# Designing a minibinder against a Bacteroides TRAM domain-containing protein

The target is a TRAM domain-containing protein from Bacteroides.

Target sequence: MVKRYPHMAIISIEREAEFESGKYVPSCKSYSLEIKGRYDPDGKTIKKNDTGNEKIVKGSFYSKYVPSIGKIIRIKIESLNIDEPVLSIDYFQTHTIISI

Starting minibinder: SQAEEQFLRLVEFLHKAYQYMLDIFEDRAETLTMEELKAMARQFIRIIYSIMRRNGFSPEQLRILRQFLRWFDDLEEEVQEELREEAAERRAQ

Predicted starting complex, target first:
């Protein structure tokens, strides 16, 4: 039987800081979450990063197990020797795609 | 903060529970009946409601807990749809 989600990834998540006593406190806290999914290599798709620069997508990680709890900034897939900053995230109704 | 760390540990627990329950179907290692899966999902829903009644959760934290309520409430439908598709494929063989 072929597993639909054969890869385990660790995502690093940055949660937004909240104002404390009227002062802005920037979030520096990251926290990790293990998610199951499937990594598919690419090398052809072009997407813009957070600063507007165009980058070639190395690959995409597909998962149904990504809760919306903060900004996903990094993904690590040890079985594939991947440890990369996130280029972009697409949230669809039935799944999430994390591009690196 | 200690409260934020405790909340995030709760989120990790709920997330792992959801992934486990969905994976039972994917691996086809059916150690549970559909009635047992429904009972587990209902238990998690009750746990989340109980926790949400506690004081101290921010609006953002409540939003996240409601997300998990939706996931557990929808779990039965996701499993049922996959079973229907599998049965249709088997008949086509």

All structures and outcomes here are computed predictions, and none has been tested experimentally.

## Trial 1

The binder's Asp23 in helix 1 changes to Glu, and Trp71 in helix 3 to Tyr. Predicted binding is weaker than for the starting design, which stays.

Glu23 keeps the salt bridge to target Lys36. Trp71 lies against the target loop of Tyr65, Val66 and Pro67, whereas the smaller Tyr packs only on Tyr65 and hydrogen-bonds to the Val66 backbone. The pose shifts, and binder His15 and Gln19 lose backbone hydrogen bonds to target Tyr65 and Glu34. These losses may outweigh the contacts gained.

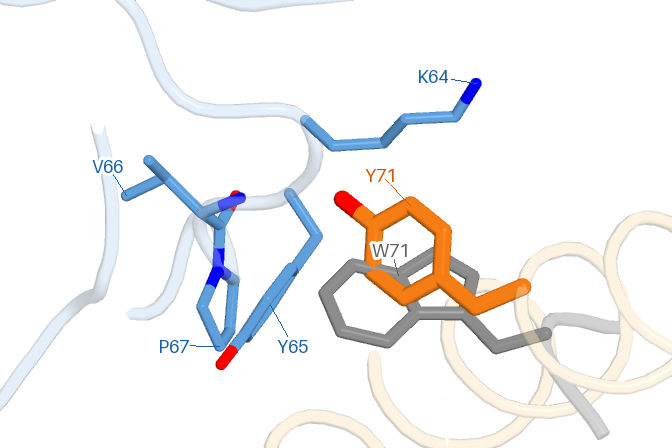
Trp71 to Tyr beside target Lys64 through Pro67, with the old side chain gray, the new one orange and target residues blue. The close-ups each come from a single predicted structure, whose polar contacts are dashed; the description keeps to bonds found in a majority of the models.

## Trial 2

His15 changes to Leu, Gln19 to Arg, Arg63 to His and Trp71 to Ile. The calculation strongly disfavors this variant, and the starting design stays.

No reliable pose emerges, so only the old contacts offer clues. His15, Gln19 and Arg63 all hydrogen-bond to target backbone, and Trp71 covers the target's Tyr65 loop. Disturbing both binding helices at once may remove too much support.

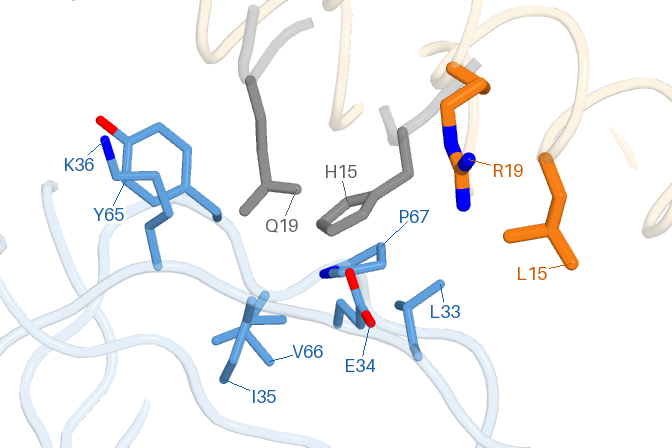
His15 to Leu and Gln19 to Arg, overlaid on the earlier pose near target Leu33 through Lys36 and Tyr65 through Pro67.

## Trial 3

His15 changes to Met, Asp23 to Glu and Trp71 to Tyr. The modelled interaction gets stronger, making this the best design so far.

Only Met15 separates this variant from trial 1, so it makes the difference in this background. It gives up the hydrogen bond from His to the target's Tyr65 backbone and packs on target Leu33 and Pro67. A flexible, nonpolar side chain plausibly fits well between these hydrophobic residues. In the shifted pose, Tyr71 packs on target Tyr65 and Pro67 and bonds to the Val66 backbone, while Glu23 pairs with target Lys36.

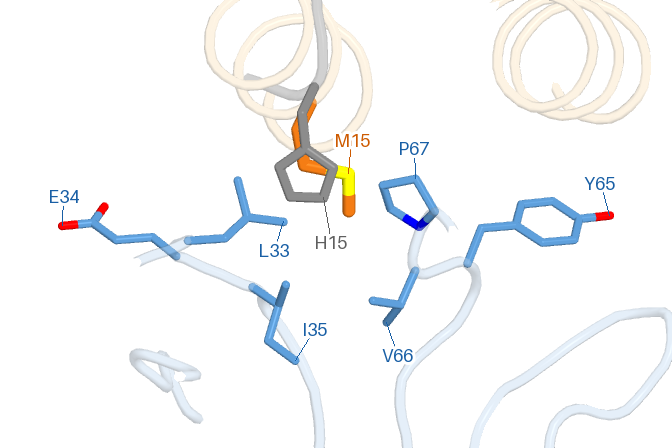
His15 to Met among target Leu33, Ile35, Tyr65 and Pro67.

## Trial 4

Leu8 changes to Phe, Glu23 to Tyr, Tyr71 to Phe and Asp74 to Tyr. The result is a poorer predicted binder, so the trial 3 design stays.

In helix 1, Phe8 keeps contact with target Tyr31 and reaches Leu33 and Ile69, but binder Val11 loses its contact with target Ile69. Tyr23 only grazes target Lys36, where Glu forms a salt bridge. In helix 3, Phe71 cannot bond to the target's Val66 backbone, and Tyr74 replaces a hydrogen bond to target Tyr65 with packing. The added aromatic contact may not repay the polar interactions lost.

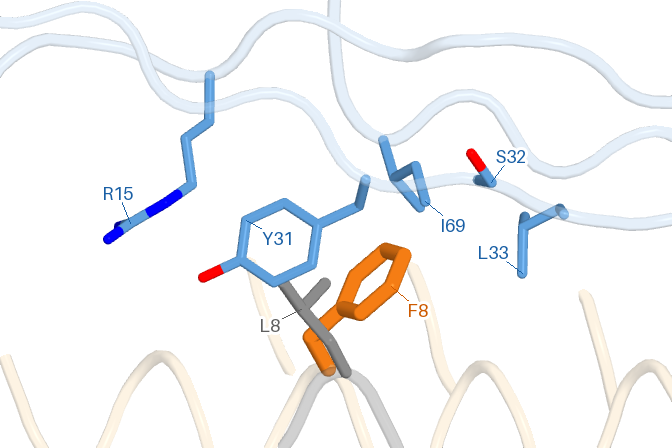
Leu8 to Phe near target Arg15, Tyr31, Leu33 and Ile69.

## Trial 5

Leu8 changes to Val, Glu23 to Arg, Asp27 to Glu and Glu60 to Gln. Predicted binding is much weaker, and nothing is carried forward.

The model cannot place this binder with confidence. Arg23 would put a positive charge by target Lys36, and neutral Gln60 cannot keep the salt bridge to target Arg15. Val8 has less reach toward target Tyr31 than Leu, while Glu27 preserves the charge near target Lys3. The individual effects cannot be separated.

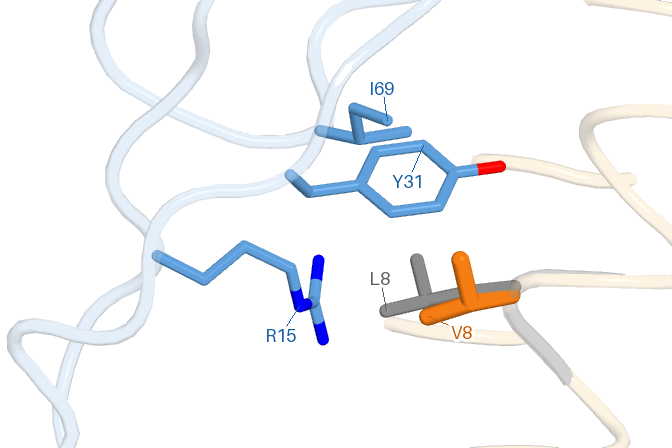
Leu8 to Val, overlaid on the earlier pose near target Arg15, Tyr31 and Ile69.

## Trial 6

Glu5 changes to Gln, Met15 to Phe and Glu78 to Ser. This variant is expected to be a far weaker binder, leaving the trial 3 design in place.

Its pose is uncertain. Gln5 removes the charge that pairs with target Lys29, and a rigid Phe ring may fit poorly where Met15 lies against target Leu33 and Pro67. Glu78, in helix 3, has only marginal contact with target Lys64 to lose.

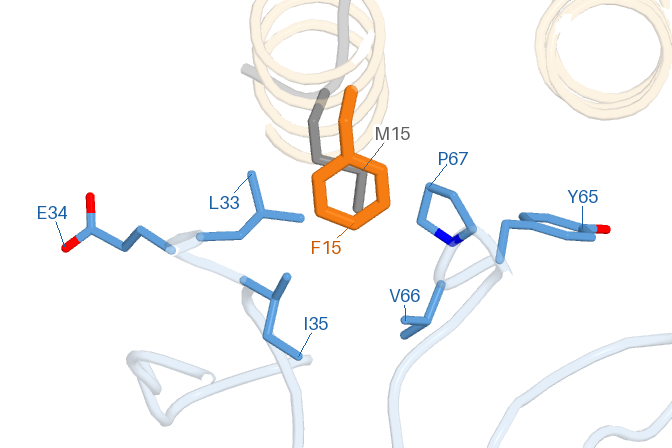
Met15 to Phe beside target Leu33, Ile35, Tyr65 and Pro67.

## Trial 7

Glu4 changes to Ala, Leu8 to Arg, Gln19 to Lys and Glu78 to Asp. The set is heavily disfavored by the calculation and is dropped.

There is no dependable pose, but charge offers a possible explanation. Ala4 removes a salt bridge to target Arg15, and Arg8 puts a like charge near that same residue. Lys19 adds a positive charge where Gln bonds to the backbone of target Glu34 and Lys36. Asp78 merely shortens a peripheral acid.

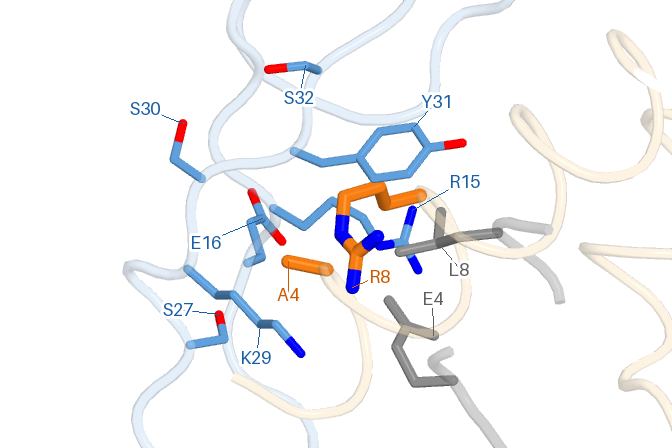
Leu8 to Arg and Glu4 to Ala, overlaid on the earlier pose near target Arg15, Lys29 and Tyr31.

## Trial 8

Tyr18 changes to Leu and Gln19 to Asn, both in helix 1. Predicted binding is stronger, and this becomes the best design so far.

Leu18 keeps the packing on target Tyr65 but no longer touches Lys64. Asn19 retains the hydrogen bond to the target's Glu34 backbone, loses the one to Lys36, and packs on target Met8 and Lys36. Nearby, binder Met15 gains target Ile35, and Leu22 gains target Lys36 and Tyr65, although binder Glu26 loses a salt bridge to target Arg4. The smaller pair may let the helix settle more snugly, but neither change is tested alone.

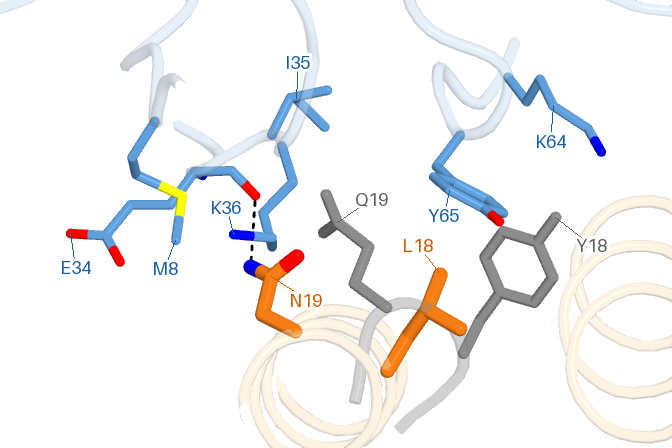
Gln19 to Asn and Tyr18 to Leu near target Met8, Glu34, Lys36 and Tyr65.

## Trial 9

Leu8 changes to Met, Glu12 to Arg, Leu22 to Met and Glu36 to Arg. The calculation favors this combination, which takes over as the best design so far.

Met8 stays on target Tyr31 and also reaches Ile69. Met22 adds target Tyr5 to its contacts with Lys36 and Tyr65. Long, unbranched side chains seem suited to spanning these separated residues. Arg12 hydrogen-bonds to the backbone of target Ser32, while Arg36, in helix 2, makes no lasting target contact. Binder Asn19 gains a bond to the target's Lys36 backbone, and Glu23 gains a salt bridge to target Lys3. The credit belongs to the set as a whole.

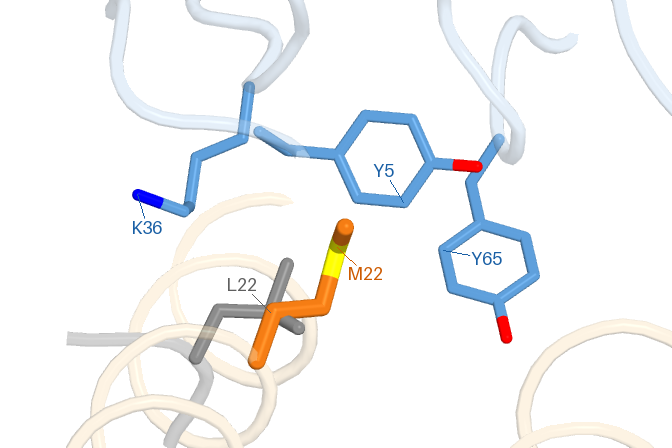
Leu22 to Met among target Tyr5, Lys36 and Tyr65.

## Trial 10

Glu26 changes to Lys and Ile64 to Val. The modelled interaction gets much weaker, so the trial 9 design stays.

No convincing pose is found. Glu26, in helix 1, lies against target Lys3, Arg4 and Tyr5 and accepts hydrogen bonds from the backbone of the last two. A Lys side chain cannot accept these and would probably be repelled by this positive segment. Val64 may also weaken helix 3's packing on target Ile69.

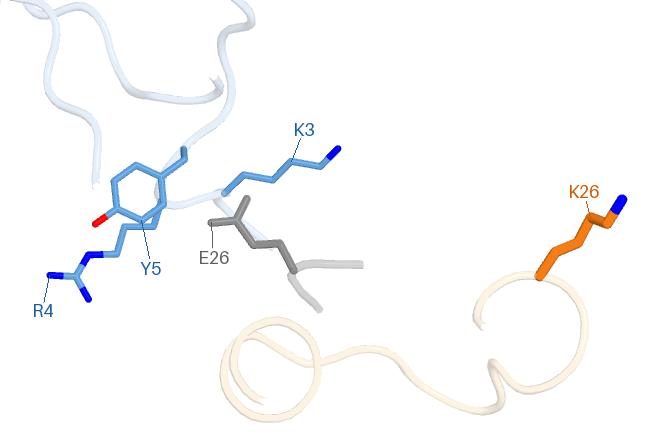
Glu26 to Lys, overlaid on the earlier pose beside target Lys3, Arg4 and Tyr5.

## Trial 11

Met8 changes to Arg, Leu18 to Phe, Tyr71 to His and Glu78 to Leu. This is a far poorer predicted binder and is set aside.

Again the placement is unreliable. Arg8 would bring charge to the nonpolar contact with target Tyr31 and Ile69. Phe18 adds bulk by target Tyr65, His71 offers that loop a smaller, more polar ring, and Leu78 removes a salt bridge to target Lys64. Any of these could contribute.

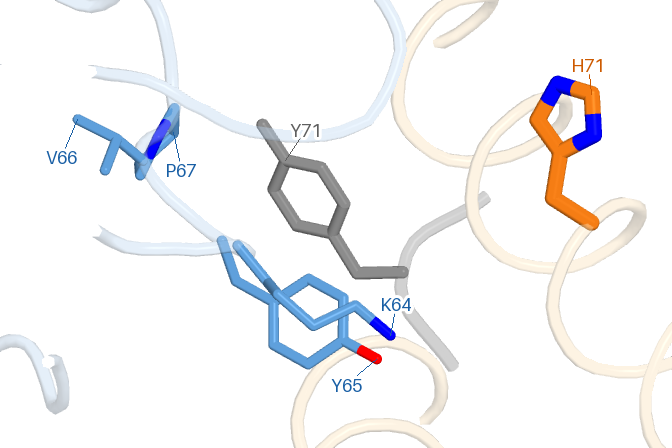
Tyr71 to His, overlaid on the earlier pose beside target Lys64 through Pro67.

## Trial 12

Glu60 changes to Tyr and Tyr71 to Phe, both in helix 3. Predicted binding is about the same, and the trial 9 design is kept.

Tyr60 exchanges the salt bridge to target Arg15 for packing on target Ile69 and a hydrogen bond to its backbone. Phe71 loses the bond to the target's Val66 backbone but still packs on Tyr65, Val66 and Pro67. The effects may be small, or they may offset each other.

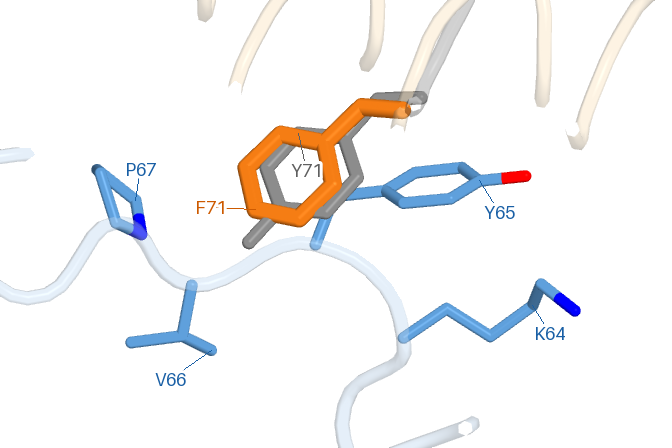
Tyr71 to Phe against target Lys64 through Pro67.

## Trial 13

Ala17 changes to Ile and Tyr71 to Phe. The calculation shows no real preference, so the best design so far stays.

Position 17, in helix 1, has no steady contact with the target as either residue. Phe71 again keeps the loop packing without the hydrogen bond. Together with trial 12, this suggests that the ring matters more than its hydroxyl.

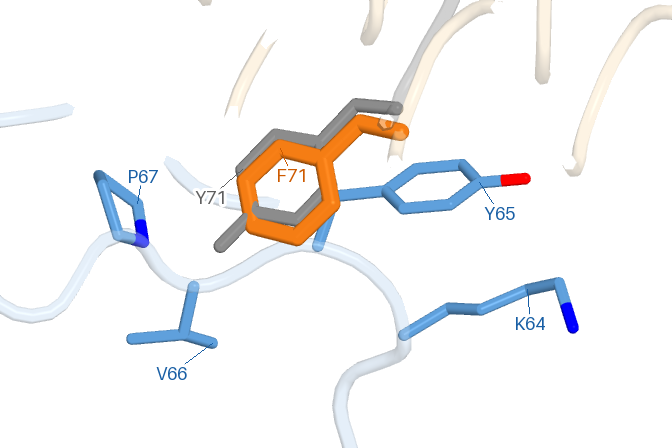
Tyr71 to Phe beside target Tyr65, Val66 and Pro67.

## Trial 14

Met8 changes to Ile, Arg63 to Thr and Gln67 to Thr. The variant is expected to be a weaker binder and is not kept.

Ile8 touches target Tyr31 but no longer Ile69. In helix 3, Arg63 and Gln67 both hydrogen-bond to the backbone of target Ser68, and Gln67 also bonds to its side chain and packs on Pro67. Neither Thr holds a target contact, probably because Thr is too short to reach this loop.

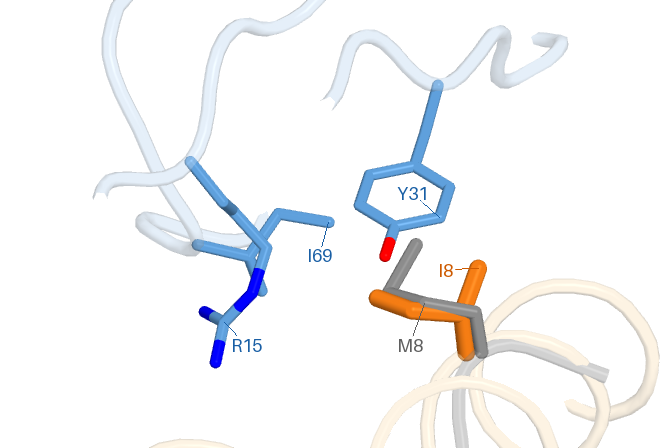
Met8 to Ile near target Arg15, Tyr31 and Ile69.

## Trial 15

Glu4 changes to Leu and Arg63 to Gln. Predicted binding falls sharply, and the trial 9 design stays.

The model settles on no trustworthy pose. Leu4 can make neither Glu's salt bridge to target Arg15 nor its hydrogen bond to target Tyr31. The shorter Gln63 may miss the backbone of target Ser68. Each helix could thus lose a polar anchor.

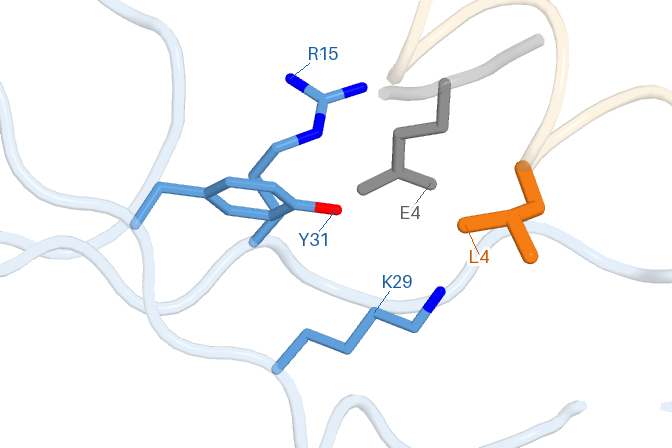
Glu4 to Leu, overlaid on the earlier pose near target Arg15, Lys29 and Tyr31.

## Trial 16

Met15 changes to Val, Met22 to Lys, Glu26 to Asn and Asp27 to Arg, all in helix 1. The modelled interaction gets weaker, so these changes are dropped.

Val15 keeps target Ile35 and Pro67 but loses Leu33. Lys22 preserves Met's packing and adds hydrogen bonds to target Ser63 and the backbone of Lys36 and Lys64. Asn26 holds only target Tyr5, and both Arg27 and the unchanged binder Glu23 lose salt bridges to target Lys3. Making the binder more positive beside a positive patch plausibly costs more than the new bonds return.

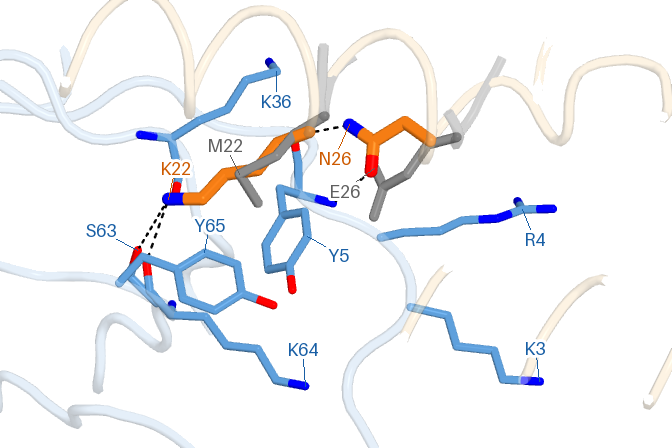
Met22 to Lys and Glu26 to Asn near target Lys3, Arg4, Tyr5, Lys36, Ser63, Lys64 and Tyr65.

## What this target wants from a binder

The best design overall comes from trial 9 and carries the changes of trials 3, 8 and 9. It is a far better predicted binder than the start, with a confidently modelled interface.

Final sequence: SQAEEQFMRLVRFLMKALNYMMEIFEDRAETLTMERLKAMARQFIRIIYSIMRRNGFSPEQLRILRQFLRYFDDLEEEVQEELREEAAERRAQ

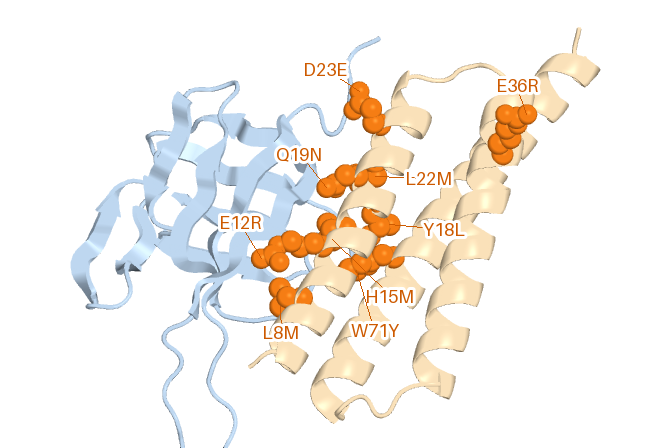
The whole final complex, with the target pale blue, the binder pale orange and side chains that differ from the start as orange spheres.

The predictions favor flexible, nonpolar side chains along helix 1: Met8 on target Tyr31 and Ile69, Met15 on target Leu33, Ile35 and Pro67, and Met22 on target Tyr5, Lys36 and Tyr65. Met15 has the most direct support, since the others arrive in groups. Between them, the compact Leu18 covers target Tyr65, and Asn19 bonds to the backbone of the target's Glu34 to Lys36 strand.

On helix 3, they favor long polar residues at 63 and 67 that reach target Ser68, and Tyr or Phe at 71 against the target's Tyr65 to Pro67 loop. Binder Ile64 and Phe68 add nonpolar packing on target Ile69 and Pro67.

Around this core, they favor acids facing the target's basic residues: Glu4 by Arg15; Glu23, Glu26 and Asp27 by Lys3, Arg4 and Lys36; and Asp74 and Glu78 by Lys64. The acid at 60 appears replaceable by Tyr.

The predictions argue against positive charge at binder positions 8, 19, 23, 26 and 27, removing the acid at 4, branched or aromatic replacements for Met at 8 and 15, and shorter side chains at 63 and 67. These warnings are inferences, because each comes from variants with several changes.